# Redesigning a nanobody against an HTH asnC-type domain-containing protein

Target, an HTH asnC-type domain-containing protein: MGEMDATDRQLVTLLQQDSRLPNAQLAEKLNISASACWRRVKALEQTGVIKRYAAIVEPKAMGLRFEAMVHVHLTRHDASALASFISAIQSRKEVTECFATTGQADYHLRVLCRDIEAYNAFLESFLFLHPAVNSATTNVILRQIKANAPITG

Starting nanobody, numbered sequentially along the chain: QVQLQESGGGLVQAGGSLRLSCAASGSNPSIAAMGWYRQAPGKQRELVAHSPQYTPPVYADSVKGRFTISRDNAKNTVYLQMNSLKPEDTAVYYCNAKVARSPFPFRSYWGQGTQVTVSS

The predicted pose of the binder on its target:
């Protein structure tokens, strides 16, 4: 984490704030040549420090007014049952994030839906059906206080 | 606590029919969905049929057209009508209930299972 030089750290910071900055403008802010800036950005992409570029979209502007954190407890699983559950999660577009946390094989999902009726349908078509699921708790997200903060080393 | 009592299993010849039932009892449960799962020896428990509250029943592909799930909500009872039974339907059949607390938390409850054996 501390192995990047100062210029690379500044470059990553700038790109996290606004990745649409032209290369010349990045180079100027970093006091380096345009060609050096370009090479540094390519290296960061090729080494995986920069994973991808994507727009961050406002869910409500897309008509997605229901957002929840869903805490799923599994009853019992072997590797096959767990893989089935994970595969099902990956196929559901309503699930934007999923975490397996320490301690137990509990899963935590961030779910976006149009409304409460769509969320109920999601439950009925997925979590209610999967035999490995013992229980789930829904915490409706009232508002997002902080998200997508720049990653600093 | 919710308790599930299954009945209707047994031995039947291929092509025959069985009707499974499962009654849920306990302190005033709010049942959001009921369903049937099965487990054959050496296999994972799999969905057979599921009767949710808001969407139509769901069936495993292997039983679609042969099995019918229905509910009597006044009795908190779910039924599985199994027609055109095949030897591969042999398994222990488990009743499942999703018991919801307002607004959305739910917990699964399982019955003890009933054996269905289909002979050729």
């Amino acid at each position: 984490m501390g192995e990047m030089d100062a210029t690379d750290r500044q470059l990553v910071t700038l790109l996290q704030q606004d990745s649409r900055l032209p290369n010349a403008q990045l180079a100027e802010k970093l006091n380096i040549s345009a060609s050096a800036c370009w090479r540094r950005v390519k290296a960061l992409e090729q080494t995986g420090v920069i994973k991808r570029y994507a727009a961050i979209v406002e869910p409500k502007a897309m008509g997605l007014r229901f957002e929840a954190m869903v805490h799923v407890h599994l009853t019992r699983h072997d590797a096959s049952a767990l893989a089935s559950f994970i595969s099902a999660i990956q196929s559901r577009k309503e699930v934007t994030e999923c975490f397996a946390t320490t301690g137990q094989a509990d899963y935590h999902l961030r779910v976006l839906c149009r409304d409460i009726e769509a969320y109920n349908a999601f439950l009925e078509s997925f979590l209610f059906l999967h035999p490995a699921v013992n229980s789930a708790t829904t915490n409706v997200i009232l508002r997002q206080i902080k998200a997508n903060a720049p990653i600093t080393g | 606590q919710v308790q599930l009592q299954e009945s209707g299993g047994g031995l039947v010849q291929a092509g025959g029919s069985l009707r499974l039932s499962c009654a849920a009892s306990g302190s005033n449960p709010s049942i959001a969905a009921m369903g049937w799962y099965r487990q054959a020896p050496g296999k994972q428990r799999e969905l057979v049929a599921h009767s949710p509250q808001y969407t139509p029943p769901v069936y495993a592909d292997s039983v679609k057209g042969r099995f019918t799930i229905s509910r009597d909500n006044a009795k908190n009872t779910v039924y599985l009508q199994m027609n055109s039974l095949k030897p591969e339907d042999t398994a222990v059949y488990y009743c499942n209930a999703k018991v919801a607390r307002s607004p959305f938390p739910f917990r699964s409850y399982w019955g003890q299972g009933t054996q269905v054996t289909v002979s050729s």

All structures and binding outcomes here were computed rather than measured.

## Round 1: R to L at position 107

The prediction placed this mutation below the starting design. The binder's R107, in CDR3, had rested against target S135. Leucine may have suited that polar strand poorly, but the model gave no reliable pose to check.

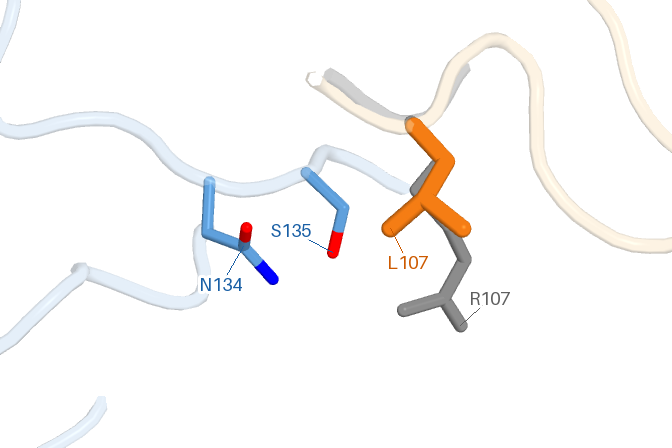
R to L at position 107 near target N134 and S135, with the old side chain gray, the new one orange and target residues blue. Dashes in these pictures mark polar contacts in a single prediction; the text goes by what most predictions agree on, which may be fewer bonds.

## Round 2: F to H at position 104, F to L at position 106

Predicted affinity declined. In CDR3, F104 had touched target F66, I116, Y119, L123 and T138, while F106 lay against target L127, F128, V133, S135 and A136. Both replacements offered less hydrophobic surface, but the complex was too uncertain to apportion blame.

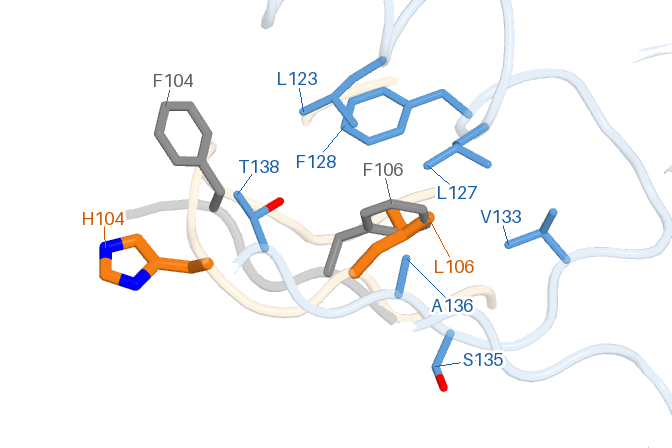
The mutations at 104 and 106, with target L123, L127, F128 and T138.

## Round 3: T to I at position 55

For modelled binding, this mutation was about neutral and was not kept. In CDR2, isoleucine gave up threonine's side-chain hydrogen bond to target E124, retained the backbone one, and nestled against helix residues A121, E124 and S125. The added packing probably offset the lost bond.

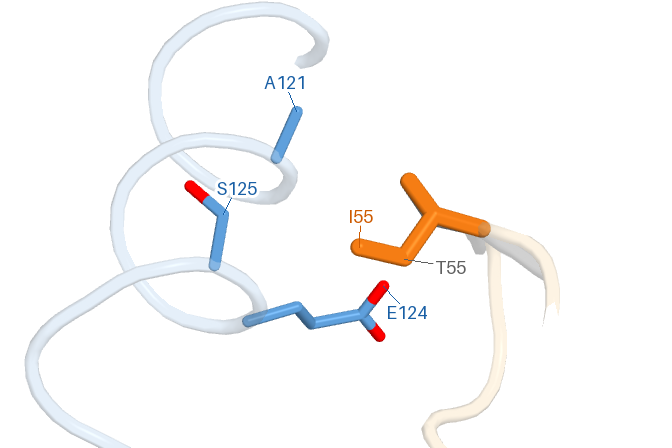
T to I at position 55, with target A121, E124 and S125.

## Round 4: F to I at position 106

This variant's predicted binding was impaired, and it could not be docked convincingly. Isoleucine is hydrophobic too, so the patch around target L127 and F128 seemed to need phenylalanine's reach or flat shape as well.

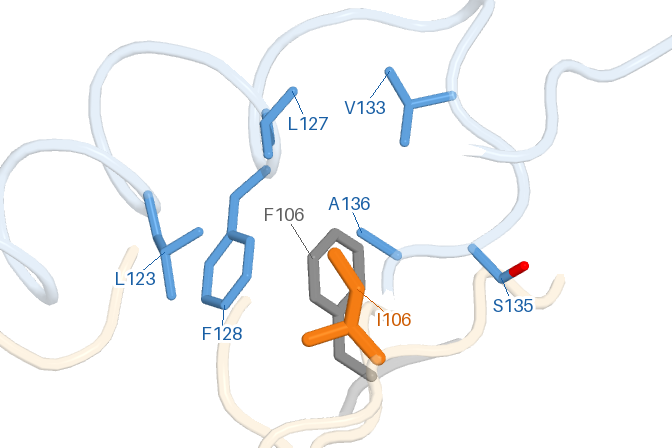
F to I at position 106, with target L127, F128, V133 and A136.

## Round 5: Y to R at position 54, F to L at position 104

Built from the starting design, this variant was the weaker predicted binder. CDR2's Y54 had leaned on target E124, and F104 on the hydrophobic group around target Y119. With no dependable pose, either substitution could have been responsible.

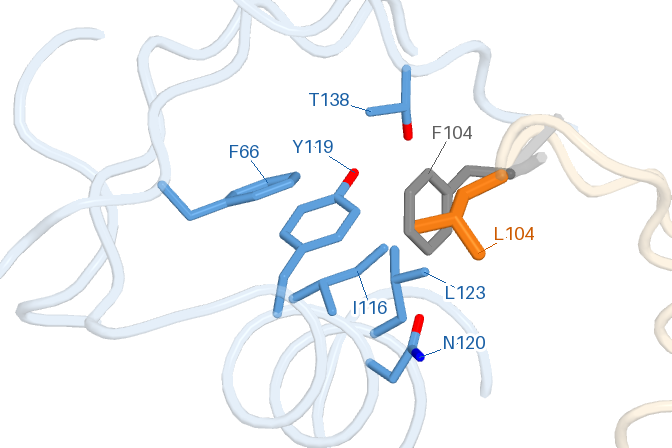
F to L at position 104, with target F66, I116, Y119 and L123.

## Round 6: P to A at position 52, P to L at position 57

The pair brought a predicted affinity gain and became the current lead. The binder's A52 touched target E124 as proline had, its T55 packed more against that glutamate, and position 57 still made no lasting contact. Removing two prolines may have let CDR2 settle better against the helix.

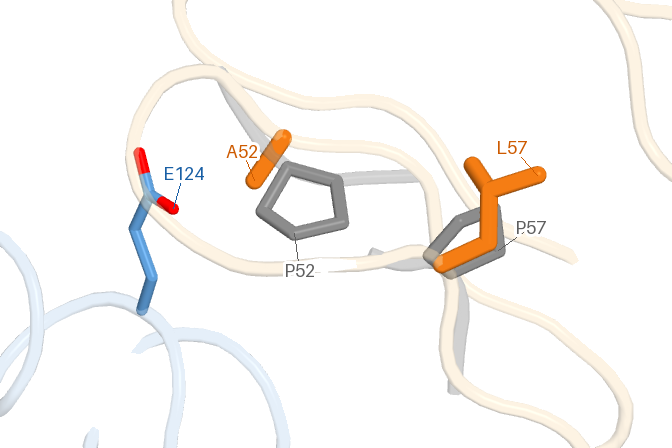
The mutations at 52 and 57, with target E124.

## Round 7: T to K at position 55, F to M at position 104

The prediction put this pair below the current lead. The binder's M104 kept phenylalanine's contacts with target I116, Y119 and T138. Its K55 formed a salt bridge with target E124, but lost threonine's packing and backbone hydrogen bond, and A52 also left E124. The charge pair may have been poor compensation for a close fit, though framework contacts shifted too.

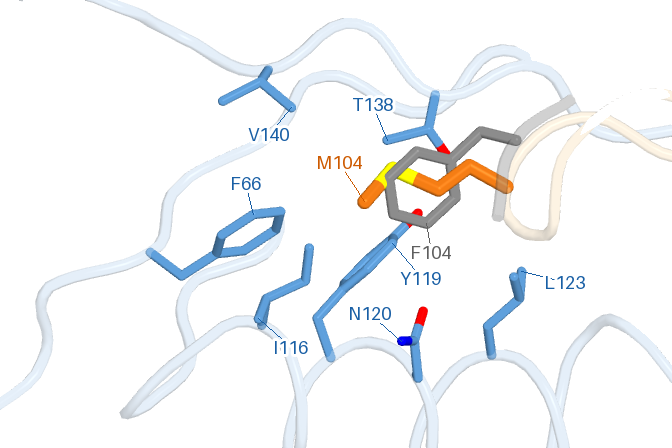
F to M at position 104, with target I116, Y119 and T138.

## Round 8: F to L at position 106, S to N at position 108

Expected affinity fell sharply, and no trustworthy pose emerged. The binder's F106 and S108 had made backbone hydrogen bonds with target A136 and N134, pairing CDR3 with a strand. Either mutation might have unsettled that arrangement.

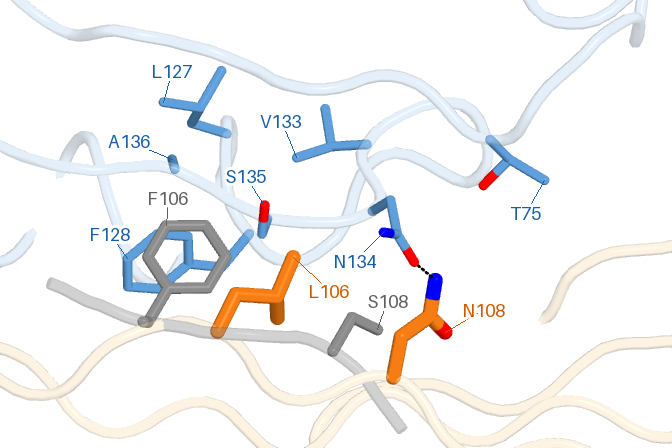
The mutations at 106 and 108, with target F128, N134 and A136.

## Round 9: F to L at position 106

For predicted binding, this mutation was very harmful, again leaving the pose unresolved. Leucine alone was therefore enough for a loss like the previous one. Presumably it could not fill the space between target L127, F128 and A136 as the ring had.

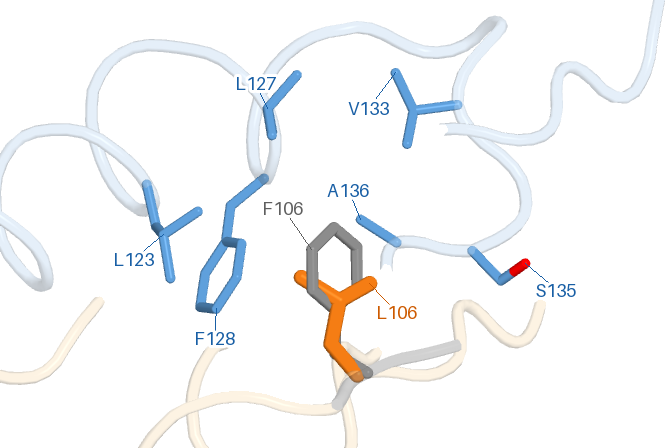
F to L at position 106, with target L127, F128, V133 and A136.

## Round 10: P to T at position 105

Modelled binding was greatly improved, making this the current lead. The binder's proline had only grazed target A136 and T137, whereas threonine hydrogen-bonded to T137. Neighbouring F104 left target Y119 and gained a backbone hydrogen bond with T138. Threonine favors extended backbones, so it probably helped CDR3 lengthen its strand pairing.

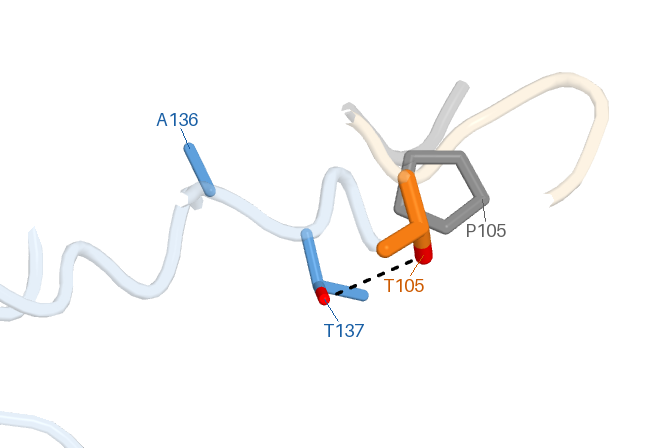
P to T at position 105, with target A136 and T137.

## Round 11: A to G at position 33, F to Y at position 104, F to R at position 106

Made from the current lead, this variant was by far the weaker predicted binder. The binder's Y104 stayed on target T138. Its R106 made a salt bridge with target E124 but abandoned L127, V133 and S135. CDR1's G33 and A32 lost touch with target F128, and CDR2 loosened from E124. Lost packing plausibly outweighed the new charge pair.

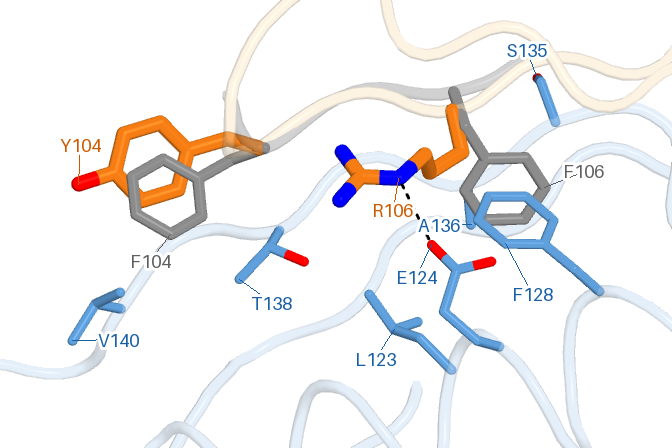
The mutations at 104 and 106, with target E124, F128 and T138.

## Round 12: A to D at position 33, F to I at position 104, F to L at position 106

The result was a large predicted affinity loss, with no credible pose. Aspartate put a charge where alanine had met target F128, and isoleucine replaced the ring beside target T138. Leucine at 106 had already been costly alone, so little could be inferred about the other two.

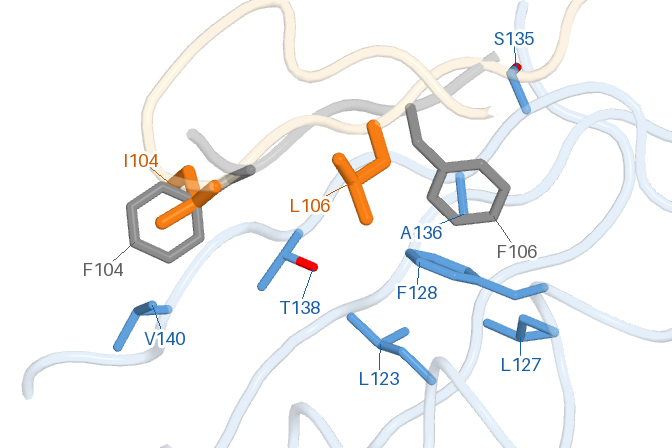
The mutations at 104 and 106, with target L127, F128 and T138.

## Round 13: K to R at position 98, S to D at position 108

The model ranked this pair far below the current lead, in a different pose. CDR3's K98 had contacted target F128, but R98 hydrogen-bonded to target N120. The backbone at binder position 108 switched partners from target N134 to A136, suggesting that the strand pairing had slipped out of register.

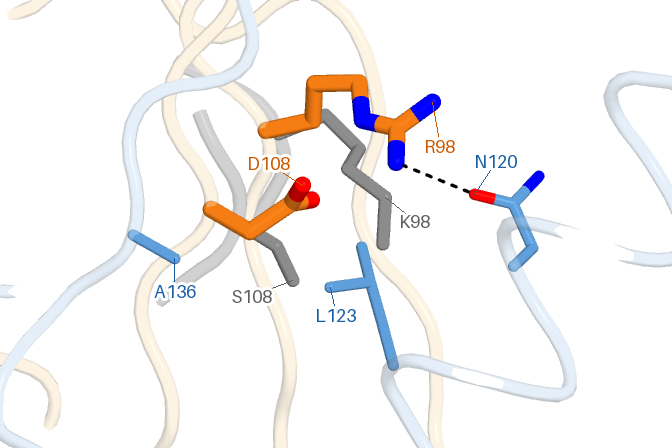
The mutations at 98 and 108 near target N120, L123 and A136, with the old binder laid onto the new pose.

## Round 14: A to L at position 33, Y to R at position 54

Computed affinity dropped steeply. The binder's L33 only brushed target F128, and R54 lost tyrosine's hold on target N120 and E124. Binder residues 32, 52 and 53 lost contacts too, as though leucine's bulk or the missing ring had lifted both loops off the helix.

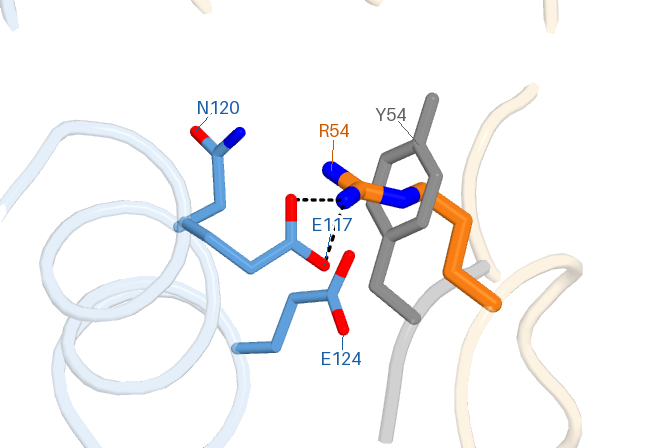
Y to R at position 54, with target E117, N120 and E124.

## Round 15: P to L at position 29, F to D at position 104

For predicted binding, the pair was beneficial and became the current lead. CDR1 position 29 made no sustained contact before or after. The binder's D104 shed the ring's packing against target T138 and V140 but kept the backbone bond to T138. The contacts did not explain the gain, but the ring was evidently dispensable by now.

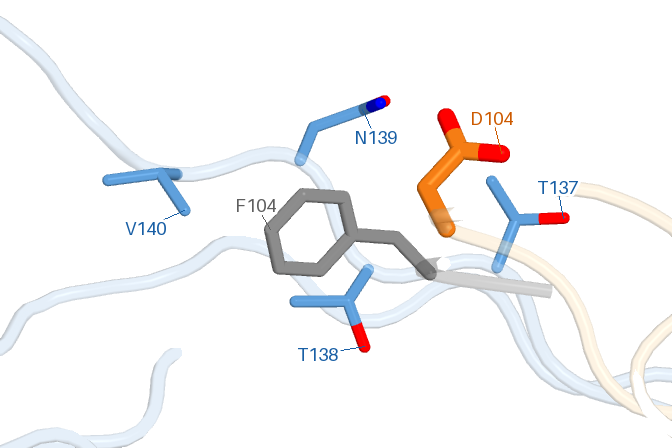
F to D at position 104, with target T137, T138 and V140.

## Round 16: A to L at position 33, Q to Y at position 53, R to K at position 107

Modelled binding was severely impaired. The binder's Y53 kept the backbone bond to target E124, K107 stayed on target S135, and L33 touched target E124 as well as F128. Crowding at 33 was conceivable, but the contacts showed no clear cause.

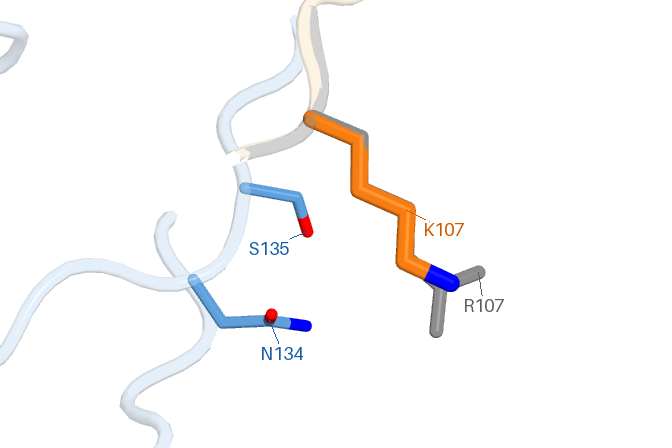
R to K at position 107, with target N134 and S135.

## Round 17: T to I at position 55, K to I at position 98, A to W at position 100

Derived from the current lead, this variant was the stronger predicted binder and replaced it. The binder's I55 again spread across target A121, E124 and S125. Its I98 lost lysine's hydrogen bond but stayed against target F128, and W100 reached target L123, where alanine had made no steady contact. Since I55 alone had been neutral earlier, the hydrophobic additions in CDR3 were the likelier contributors.

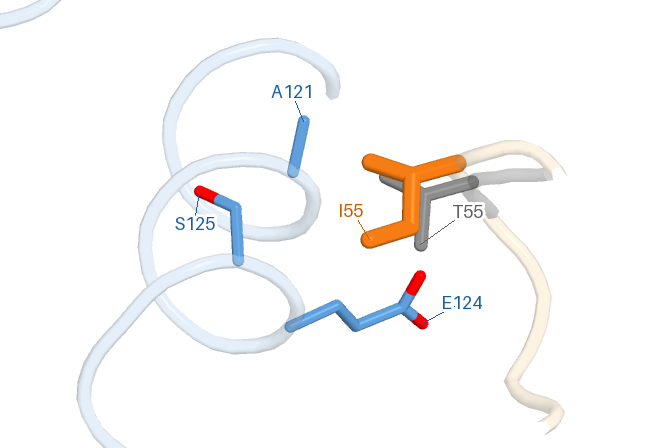
T to I at position 55, with target A121, E124 and S125.

## Round 18: F to Y at position 106, S to Q at position 108

The pair gave a predicted affinity loss. The binder's Q108 added hydrogen bonds to the backbone of target H130 and V133, but Y106 lost contact with target L127, V133 and S135. Its hydroxyl may have fitted that largely nonpolar patch poorly, although tyrosine was not tested alone.

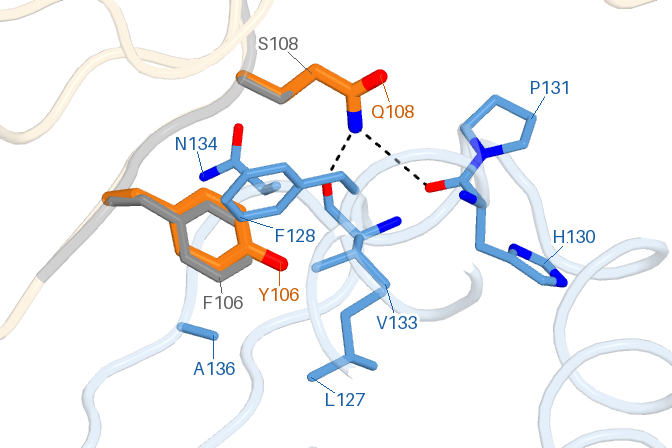
The mutations at 106 and 108, with target L127, F128, H130 and V133.

## The resulting design

The best design came from round 17 and carried the mutations of rounds 6, 10, 15 and 17. It had a confidently modelled interface and was predicted to bind far better than the start.

Final nanobody: QVQLQESGGGLVQAGGSLRLSCAASGSNLSIAAMGWYRQAPGKQRELVAHSAQYIPLVYADSVKGRFTISRDNAKNTVYLQMNSLKPEDTAVYYCNAIVWRSPDTFRSYWGQGTQVTVSS

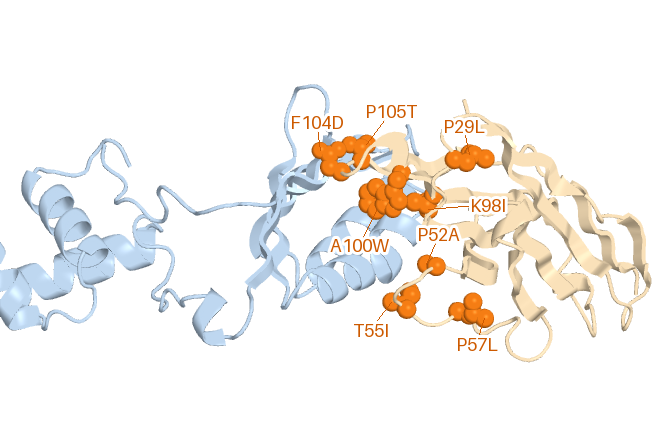
The final complex, with the target pale blue, the binder pale orange and side chains differing from the start as orange spheres.

## What the target wants

The predictions favored a CDR3 paired along target N134 to T138 through the backbone of binder residues 104, 106 and 108, with threonine at 105 bonding to target T137. They favored phenylalanine at 106, against target L127 and F128, while 104 tolerated aspartate once T105 was present.

On the helix, the preferred design placed binder A32, A33 and I98 against target F128, and W100 against L123. Binder A52, Y54 and I55 fitted around target E124, with backbone hydrogen bonds from residues 53 to 55. Framework Y37 and L47 met target L129.

The predictions argued against aliphatic residues at 106, leucine at 107, and trading close packing for a salt bridge to target E124. Replacing binder A33, Y54 or S108 always accompanied a predicted loss, though none was changed alone.